How do you cover exposed hydrophobic side chains when charged groups sit right beside them? That was the problem at this largely helical site on 6,7-dimethyl-8-ribityllumazine synthase from Pyrobaculum neutrophilum, where leucine, methionine and tyrosine share a surface with aspartate, lysine and arginine. All structures and outcomes here were computed, and none was checked experimentally.

Target sequence: MVRLALVVAEFNYDITSLMLQKAIEHARFLGAEVTYVVKVPGVYDIPMVLKDVVAKSDVDAVATLGAVIQGATKHDELVAQQAARKILDIAVEVDKPITLGIIGHGANRMQALERVEEYARRAVEAAVKLARRKKLLKDAKYSGATVYVE

Starting 88-residue minibinder: GLEEKLRIFERYKRRILRMIREDMRGYPKGGKKARKQAMEILEAVRNFVLNSPNETPAELRDKLEGLVDNQKELRDEYIEEEERERRQ

Predicted complex (target, then binder):
């Protein structure tokens, strides 16, 4: 059973609280257990906790959840891009999957709400599947024929 | 405590739903969408409150004032959507 942590930004609380609900529902559907929900003030604050979250022995994977929407300045656009880039940088440094469920700039509030379910479900599904495949790869042994890890 | 935070939440829930009903009387399609969306959001927010033991009532009020503002923005977007559809 994959043990999943969810790191959720509180900024745009209407959107991200619903993303969290959908993420928890999808994790349950996939047979994963949500062990931690880590609330951070904004999307830019997500990277600050990731190494601490993956260090937990009862976490196999992390999905990150957040939203940056239209009406923001060019600063907010840069914030979303920089946060996503830093999350990916950390994800390749650590030995547990970290996935992105961040609704990006350019969406108005109505459009962001339409994307909530897809973004939350995709991030959770990728985290759970990568954790499972990471375990399979760890146990896999090459014996002269191609091994498919799926 | 938690009972106080839930009383605060219920006041804001009523305020938001009343606002949608009153402000969107002329927009039956947008009003229906806005109310449905608000109910989903409010359920998710209530669960957030239930699972935020370290959040003070004052911090909750600040977040809920922000939620009201976000709901006004959403209301306006649904009104504009319905007005656009009427012009088609």
């Amino acid at each position: 059973m994959v043990r999943l942590a969810l790191v959720v930004a509180e900024f745009n609380y209407d959107i991200t609280s619903l993303m969290l609900q959908k993420a928890i529902e999808h994790a349950r559907f996939l047979g994963a257990e949500v062990t931690y929900v880590v609330k951070v003030p904004g999307v830019y604050d997500i990277p600050m906790v990731l190494k601490d979250v993956v260090a937990k022995s009862d976490v196999d994977a992390v999905a990150t959840l957040g939203a940056v929407i239209q009406g923001a300045t060019k600063h907010d656009e840069l914030v979303a891009q920089q946060a996503a880039r830093k999350i990916l940088d950390i994800a390749v440094e650590v030995d547990k999957p970290i996935t992105l469920g961040i609704i990006g700039h350019g969406a108005n509030r109505m459009q962001a709400l339409e994307r909530v379910e897809e973004y939350a479900r995709r991030a959770v599904e990728a985290a759970v599947k990568l954790a499972r495949r990471k375990k399979l790869l760890k146990d896999a042994k090459y014996s002269g024929a191609t091994v498919y890890v799926e | 405590g938690l009972e106080e935070k839930l009383r605060i939440f219920e006041r804001y829930k009523r305020r938001i739903l009343r606002m949608i009903r009153e402000d969107m009387r002329g927009y039956p399609k947008g009003g229906k969408k806005a109310r449905k969306q608000a109910m989903e959001i409010l359920e998710a927010v209530r669960n957030f409150v239930l699972n935020s033991p370290n959040e003070t009532p004052a911090e909750l009020r600040d977040k809920l004032e922000g939620l009201v503002d976000n709901q006004k923005e959403l209301r306006d977007e649904y009104i504009e959507e319905e007005e656009r559809e009427r012009r088609q």

The binder met the site with helices 2 and 3. Each mutant was built on and compared with the best design so far, called the reference. Residues belong to the binder unless marked as the target's.

In the Ala44Leu+Leu67Tyr+Glu77Trp mutant, predicted binding was far weaker than in the starting design. Ala44 on helix 2 had rested against target Ser17 and Leu18. On helix 3, Leu67 had touched target Asp14, and Glu77 had hydrogen-bonded to the backbone of target Arg109 and Met110. With all three enlarged, the binder could not be placed reliably. Crowding or lost hydrogen bonds could have been responsible.

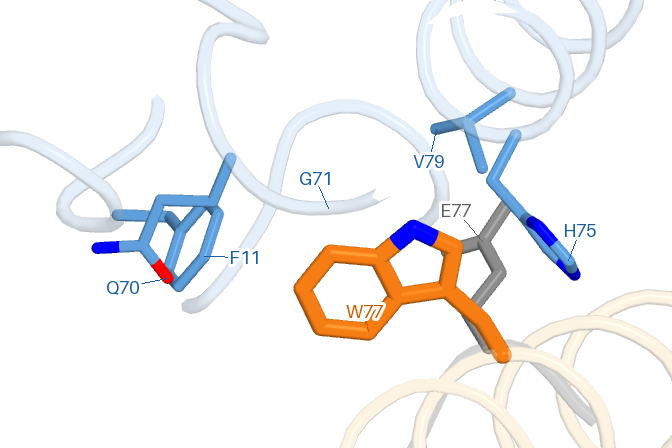
Glu77Trp near target Phe11, His75 and Val79, with the old binder laid onto the new pose, the old side chain gray, the new one orange and target residues blue. Only one of the repeated predictions is pictured each time, with dashes for its possible hydrogen bonds; the text counts only contacts that most of the models share.

Phe48Asp+Asn70Gln came out better than the reference in the prediction. Phe48 on helix 2 had lain against target Glu10, Ser17, Leu20 and Lys39; aspartate instead formed a salt bridge with that lysine and a hydrogen bond to target Tyr13. Gln70 on helix 3 traded hydrogen bonds to target Asp14 and Arg109 for one to the aspartate's backbone. Asn47 and Lys63 gained hydrogen bonds to target Gln21 and Tyr13, respectively, while Asn51 lost its bond to target Lys39. Better polar pairing plausibly helped, though neither mutation was tested alone. Both were carried forward.

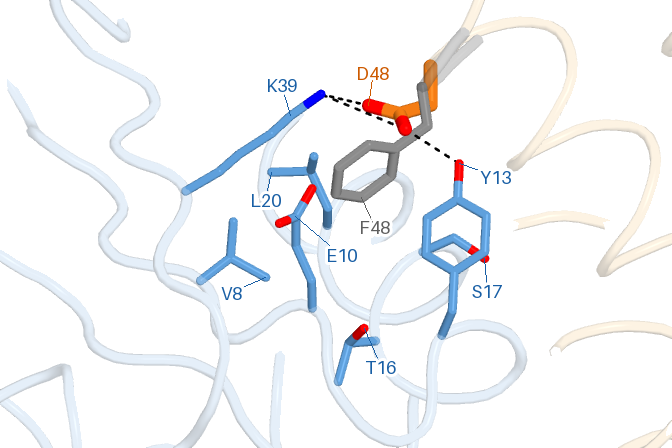
Phe48Asp with target Tyr13, Ser17, Leu20 and Lys39.

After Lys63Leu+Glu77Tyr, the binder was predicted to hold on more loosely than the reference. Leu63 on helix 3 still touched target Tyr13 but could not hydrogen-bond to it. Tyr77 kept contact with target Met110 but lost the backbone hydrogen bonds. Backbone NH groups at the start of a helix are natural partners for a carboxylate, which probably made glutamate the better fit.

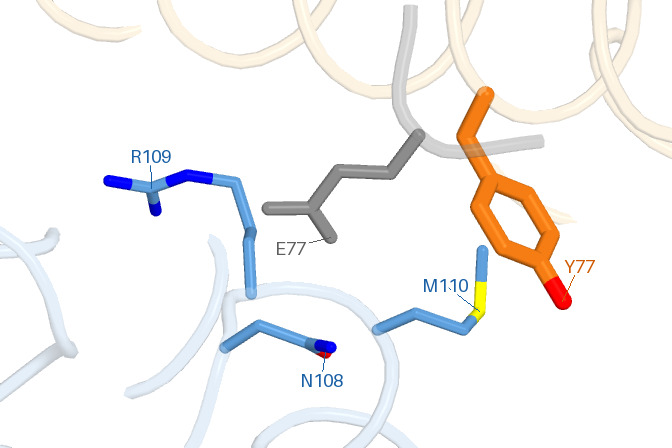
Glu77Tyr with target Asn108, Arg109 and Met110.

With Arg18Lys+Met19Glu+Asp48Glu, predicted affinity slipped slightly. Positions 18 and 19 on helix 1 made no steady target contact before or after. Glu48 kept the salt bridge to target Lys39 but left target Tyr13 for Leu20, and the hydrogen bonds from Asn47 and Lys63 disappeared. The extra methylene may have preserved the charge pairing while spoiling the surrounding geometry.

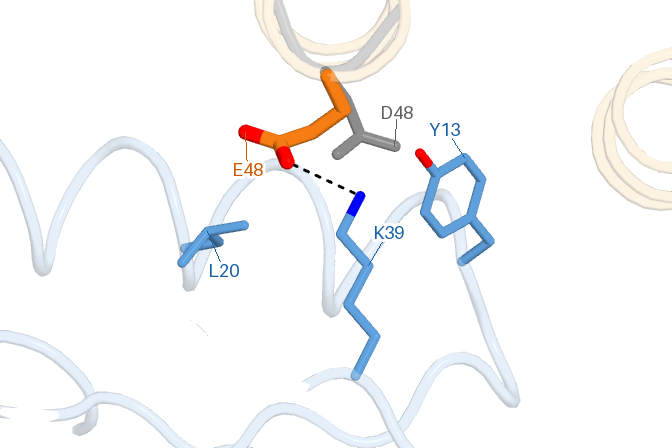
Asp48Glu with target Tyr13, Leu20 and Lys39.

In the Gln70Ala+Tyr78Val mutant, modelled binding was about as strong as in the reference, which stayed in place. Ala70 still touched target Asp14 and Arg109 without the hydrogen bond, and Val78 on helix 3 only grazed target Met110, where tyrosine had packed. Apparently neither larger side chain was essential.

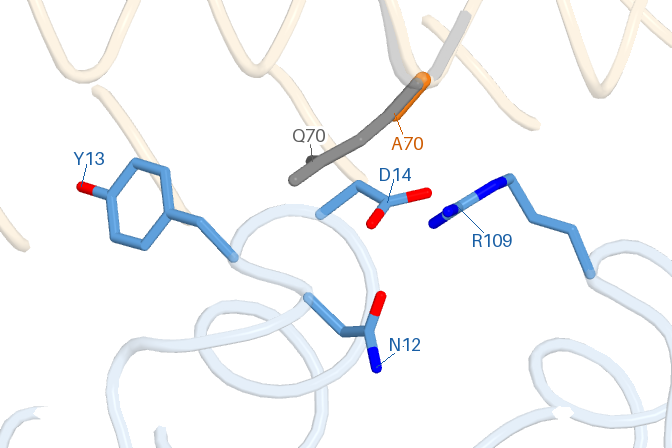
Gln70Ala with target Asn12, Asp14 and Arg109.

Against the reference, Asp48Glu+Asp69Glu was predicted to be worse. Position 69 on helix 3 had no lasting target contact with either side chain. Glu48 again retained the salt bridge while losing target Tyr13, and both Ala44 and Asn47 lost their interactions with target Gln21. That pointed toward position 48 as the likelier cause.

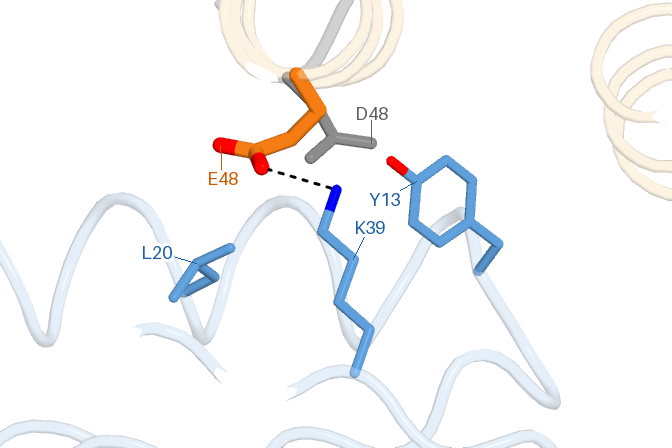
Asp48Glu beside target Tyr13, Leu20 and Lys39.

After Asp48Glu+Tyr78Leu, the computed grip was looser than that of the reference. Leucine took over tyrosine's packing against target Met110, and Lys33 gained a salt bridge to target Glu114. However, positions 48 and 63 both lost their hydrogen bonds to target Tyr13. Glu48 had now fared worse alongside different partners, suggesting that length mattered here as well as charge.

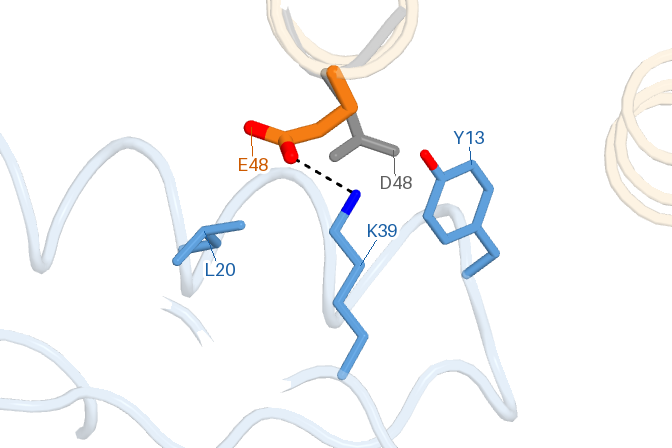
Asp48Glu and nearby target Tyr13, Leu20 and Lys39.

With Asn47Ser+Gln70Tyr+Glu81Trp, predicted affinity fell. The shorter Ser47 on helix 2 no longer reached target Gln21, while Trp81 on helix 3 touched target Met110 as glutamate had. Tyr70 hydrogen-bonded to the backbone of target Asn12 and leaned on target Tyr13, which lost its contact with Val45 and its hydrogen bond to Asp48. The new interactions may have displaced more useful ones.

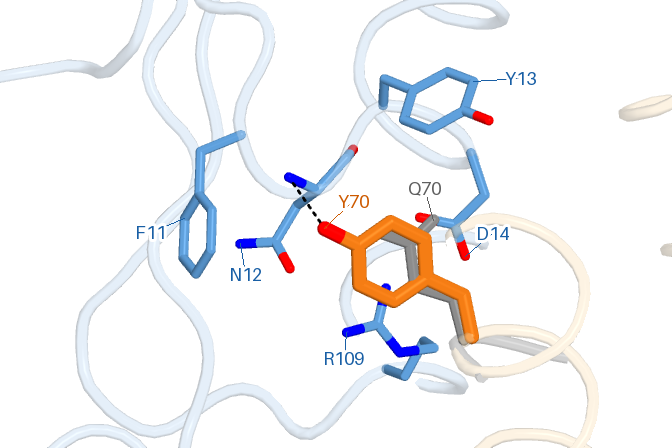
Gln70Tyr with target Asn12, Tyr13, Asp14 and Arg109.

In the Asn47Trp+Lys63Ile+Glu77Phe mutant, predicted binding was far weaker than in the reference. Trp47 gave up target Gln21 and merely brushed target Ile24. Ile63 and Phe77 stayed against target Tyr13 and Met110, respectively, but without their predecessors' hydrogen bonds. Added hydrophobic surface apparently could not replace polar links spread across the interface.

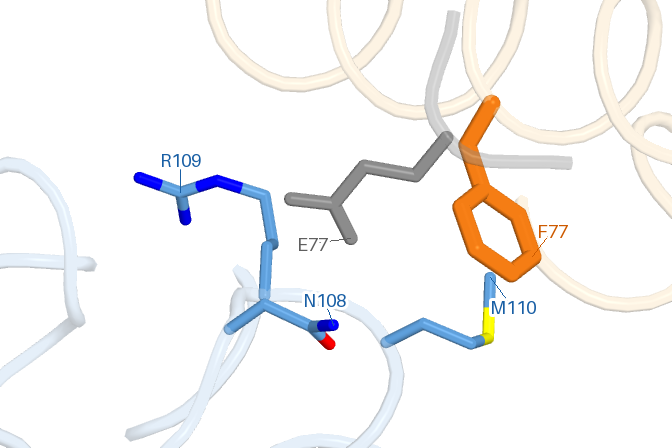
Glu77Phe with target Asn108, Arg109 and Met110.

Met24Leu+Gln37Met was computed to be slightly better than the reference. Position 24 on helix 1 made no steady contact in either form. Met37 on helix 2 lay against target Leu113 as glutamine had, and a nonpolar side chain plausibly suited that leucine better than an amide. An indirect contribution from Leu24 could not be excluded, and both mutations joined the reference.

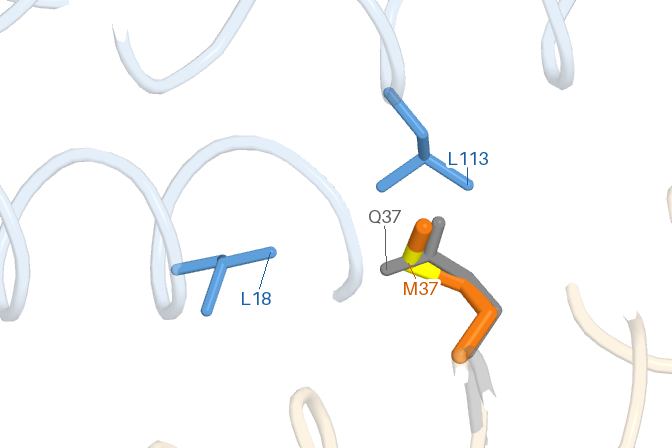
Gln37Met with target Leu18 and Leu113.

After Glu73Met+Glu81Leu, the binder was expected to hold on about as tightly as the reference, and the pair was not kept. Met73 on helix 3 lost the salt bridge to target Arg109 but stayed against it, while Leu81 maintained contact with target Met110. That bridge may have contributed little, as often happens when water competes for both charges.

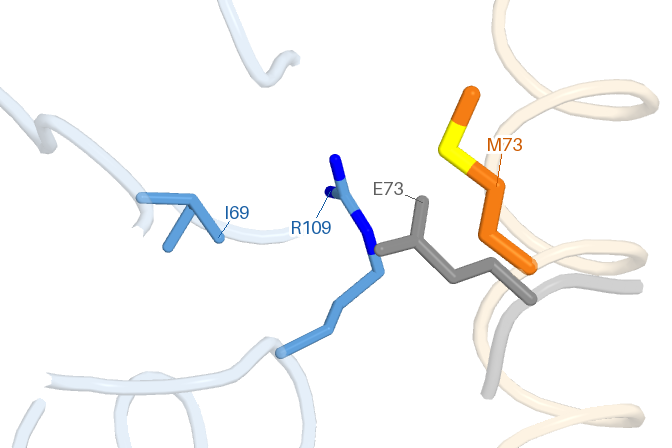
Glu73Met with target Ile69 and Arg109.

With Leu50Lys+Ala58Glu+Gln71Leu, predicted affinity held about level, leaving the reference unchanged. Position 50 on helix 2 and position 58 on helix 3 had no stable target contacts, and position 71 on helix 3 only skimmed target Asp14 as either residue. Elsewhere, Gln70 gained a hydrogen bond to the backbone of target Tyr13, and Glu73 lost packing against target Arg109.

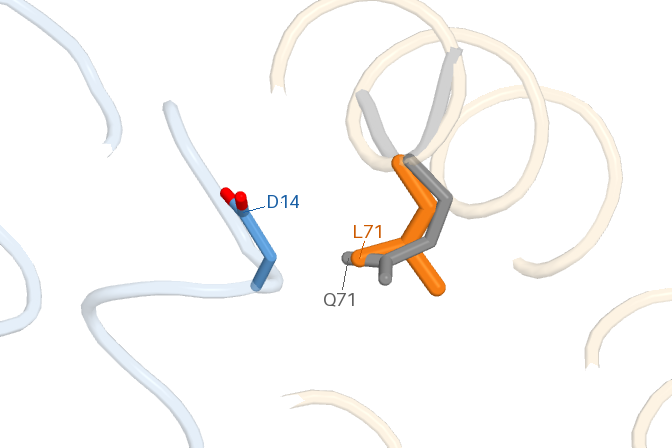
Gln71Leu with target Asp14.

In the Glu43Lys+Gln70Asn mutant, modelled binding roughly matched the reference, and neither mutation was adopted. Position 43 on helix 2 hardly reached target Gln21 with either charge. Asn70 lost contact with target Asn12 but kept the hydrogen bond to the backbone of target Asp14, so the shorter amide seemed an adequate substitute.

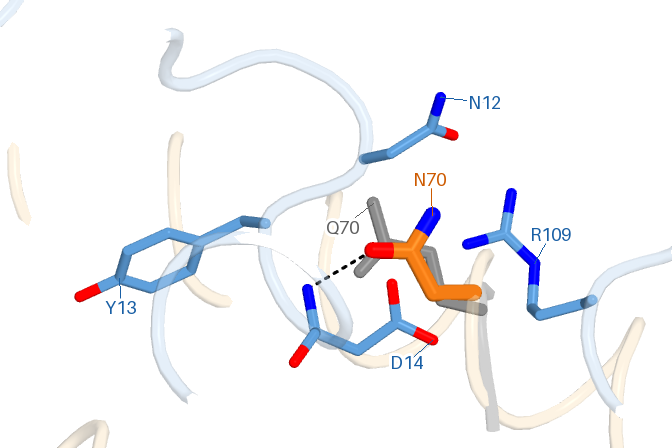
Gln70Asn with target Asn12, Asp14 and Arg109.

Compared with the reference, Lys63Trp+Glu77Asp+Glu81Ala was predicted to be far worse. Trp63 made only glancing contact around target Tyr13, and neither Asp77 nor Ala81 held on to the region around target Met110. The binder shifted, bringing Asp23 close to the like-charged target Asp14. Aspartate may have been too short for the backbone that Glu77 reached, although the accompanying mutations clouded that reading.

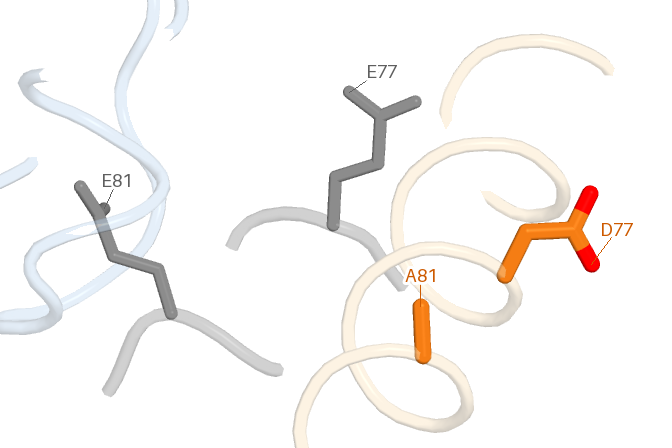
Glu77Asp+Glu81Ala, with the old binder laid onto the new pose and no target residue close enough to draw.

After Lys63Phe+Leu74Trp+Glu81Tyr, the predicted hold was far looser than that of the reference. Leu74 on helix 3 had nestled among target Arg109, Met110 and Leu113, where tryptophan may not have fitted. Phenylalanine also could not supply lysine's hydrogen bond to target Tyr13. No dependable binding arrangement emerged, so there were no new contacts to confirm either explanation.

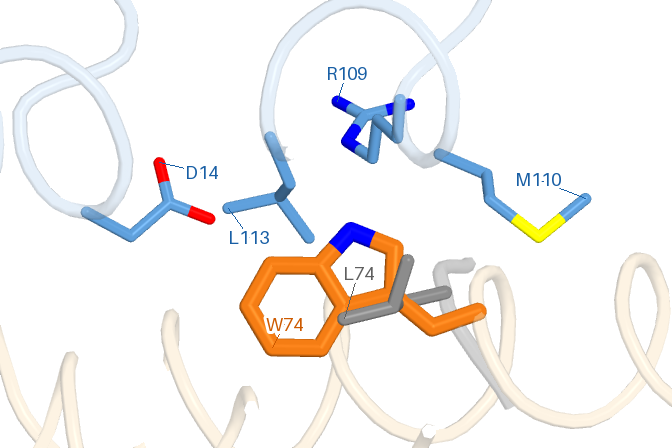
Leu74Trp with target Arg109, Met110 and Leu113.

With Lys63Tyr+Gln70Tyr, predicted affinity dropped sharply, and the binder's position became uncertain. Lys63 and Gln70 had hydrogen-bonded to neighboring target residues, Tyr13 and Asp14, and two rings may have crowded that stretch. Since alanine had been tolerated at 70, losing glutamine's hydrogen bond was unlikely to be the whole explanation.

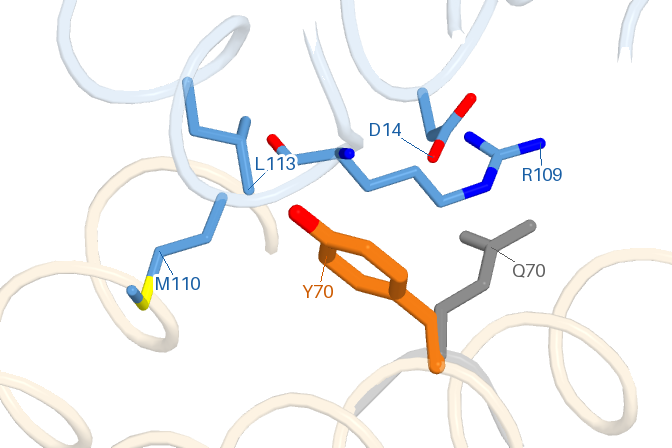
Gln70Tyr near target Asp14, Arg109, Met110 and Leu113, with the old binder laid onto the new pose.

In the Leu50Lys+Gln70Asn+Gln71Leu mutant, predicted binding was slightly stronger than in the reference, and all three mutations were kept. Asn70 hydrogen-bonded to the side chain of target Asp14 instead of its backbone. Lys50 made no steady contact, Leu71 only grazed that aspartate, and Lys63 now sat near the like-charged target Lys39. The contacts did not clearly explain the gain, and each mutation had already appeared in a neutral mutant.

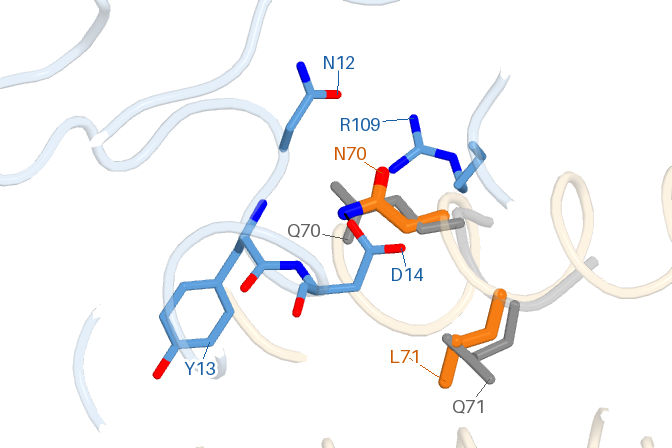
Gln70Asn+Gln71Leu with target Asn12, Tyr13, Asp14 and Arg109.

That mutant was the best overall and was predicted to bind far better than the start. It carried Met24Leu+Gln37Met+Phe48Asp+Leu50Lys+Gln71Leu, with position 70 back at its original asparagine.

Final sequence: GLEEKLRIFERYKRRILRMIREDLRGYPKGGKKARKMAMEILEAVRNDVKNSPNETPAELRDKLEGLVDNLKELRDEYIEEEERERRQ

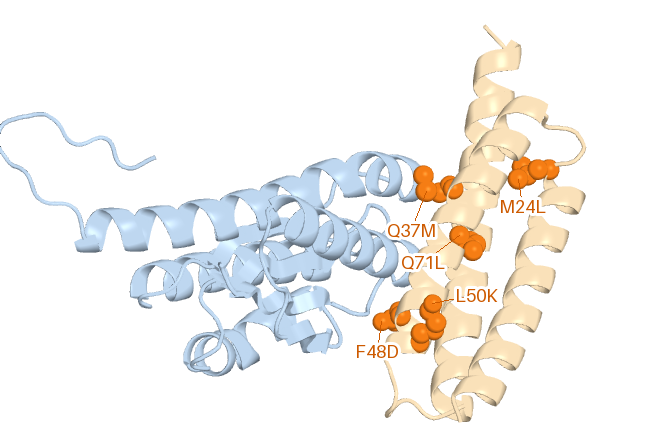
The whole final complex, with the target pale blue, the binder pale orange and side chains that differ from the start as orange spheres.

For this target, the predictions favored well-placed polar groups around modestly sized hydrophobic ones. At one end, that meant aspartate at 48 for target Tyr13 and Lys39, lysine at 63 for the same tyrosine, and asparagine at 47 for target Gln21. At the other, it meant glutamate at 77 for the backbone of target Arg109 and Met110. Met37, Ile41, Ala44, Val45, Leu67 and Leu74 supplied the packing. Position 70 accepted either amide or alanine, and positions 73, 78 and 81 tolerated some nonaromatic hydrophobic replacements.

The predictions disfavored lengthening Asp48 to glutamate, replacing Asn47, Lys63 or Glu77, and introducing large aromatic rings along the contact face of helix 3. Because the mutations came in groups, these preferences were best supported where they recurred with different partners.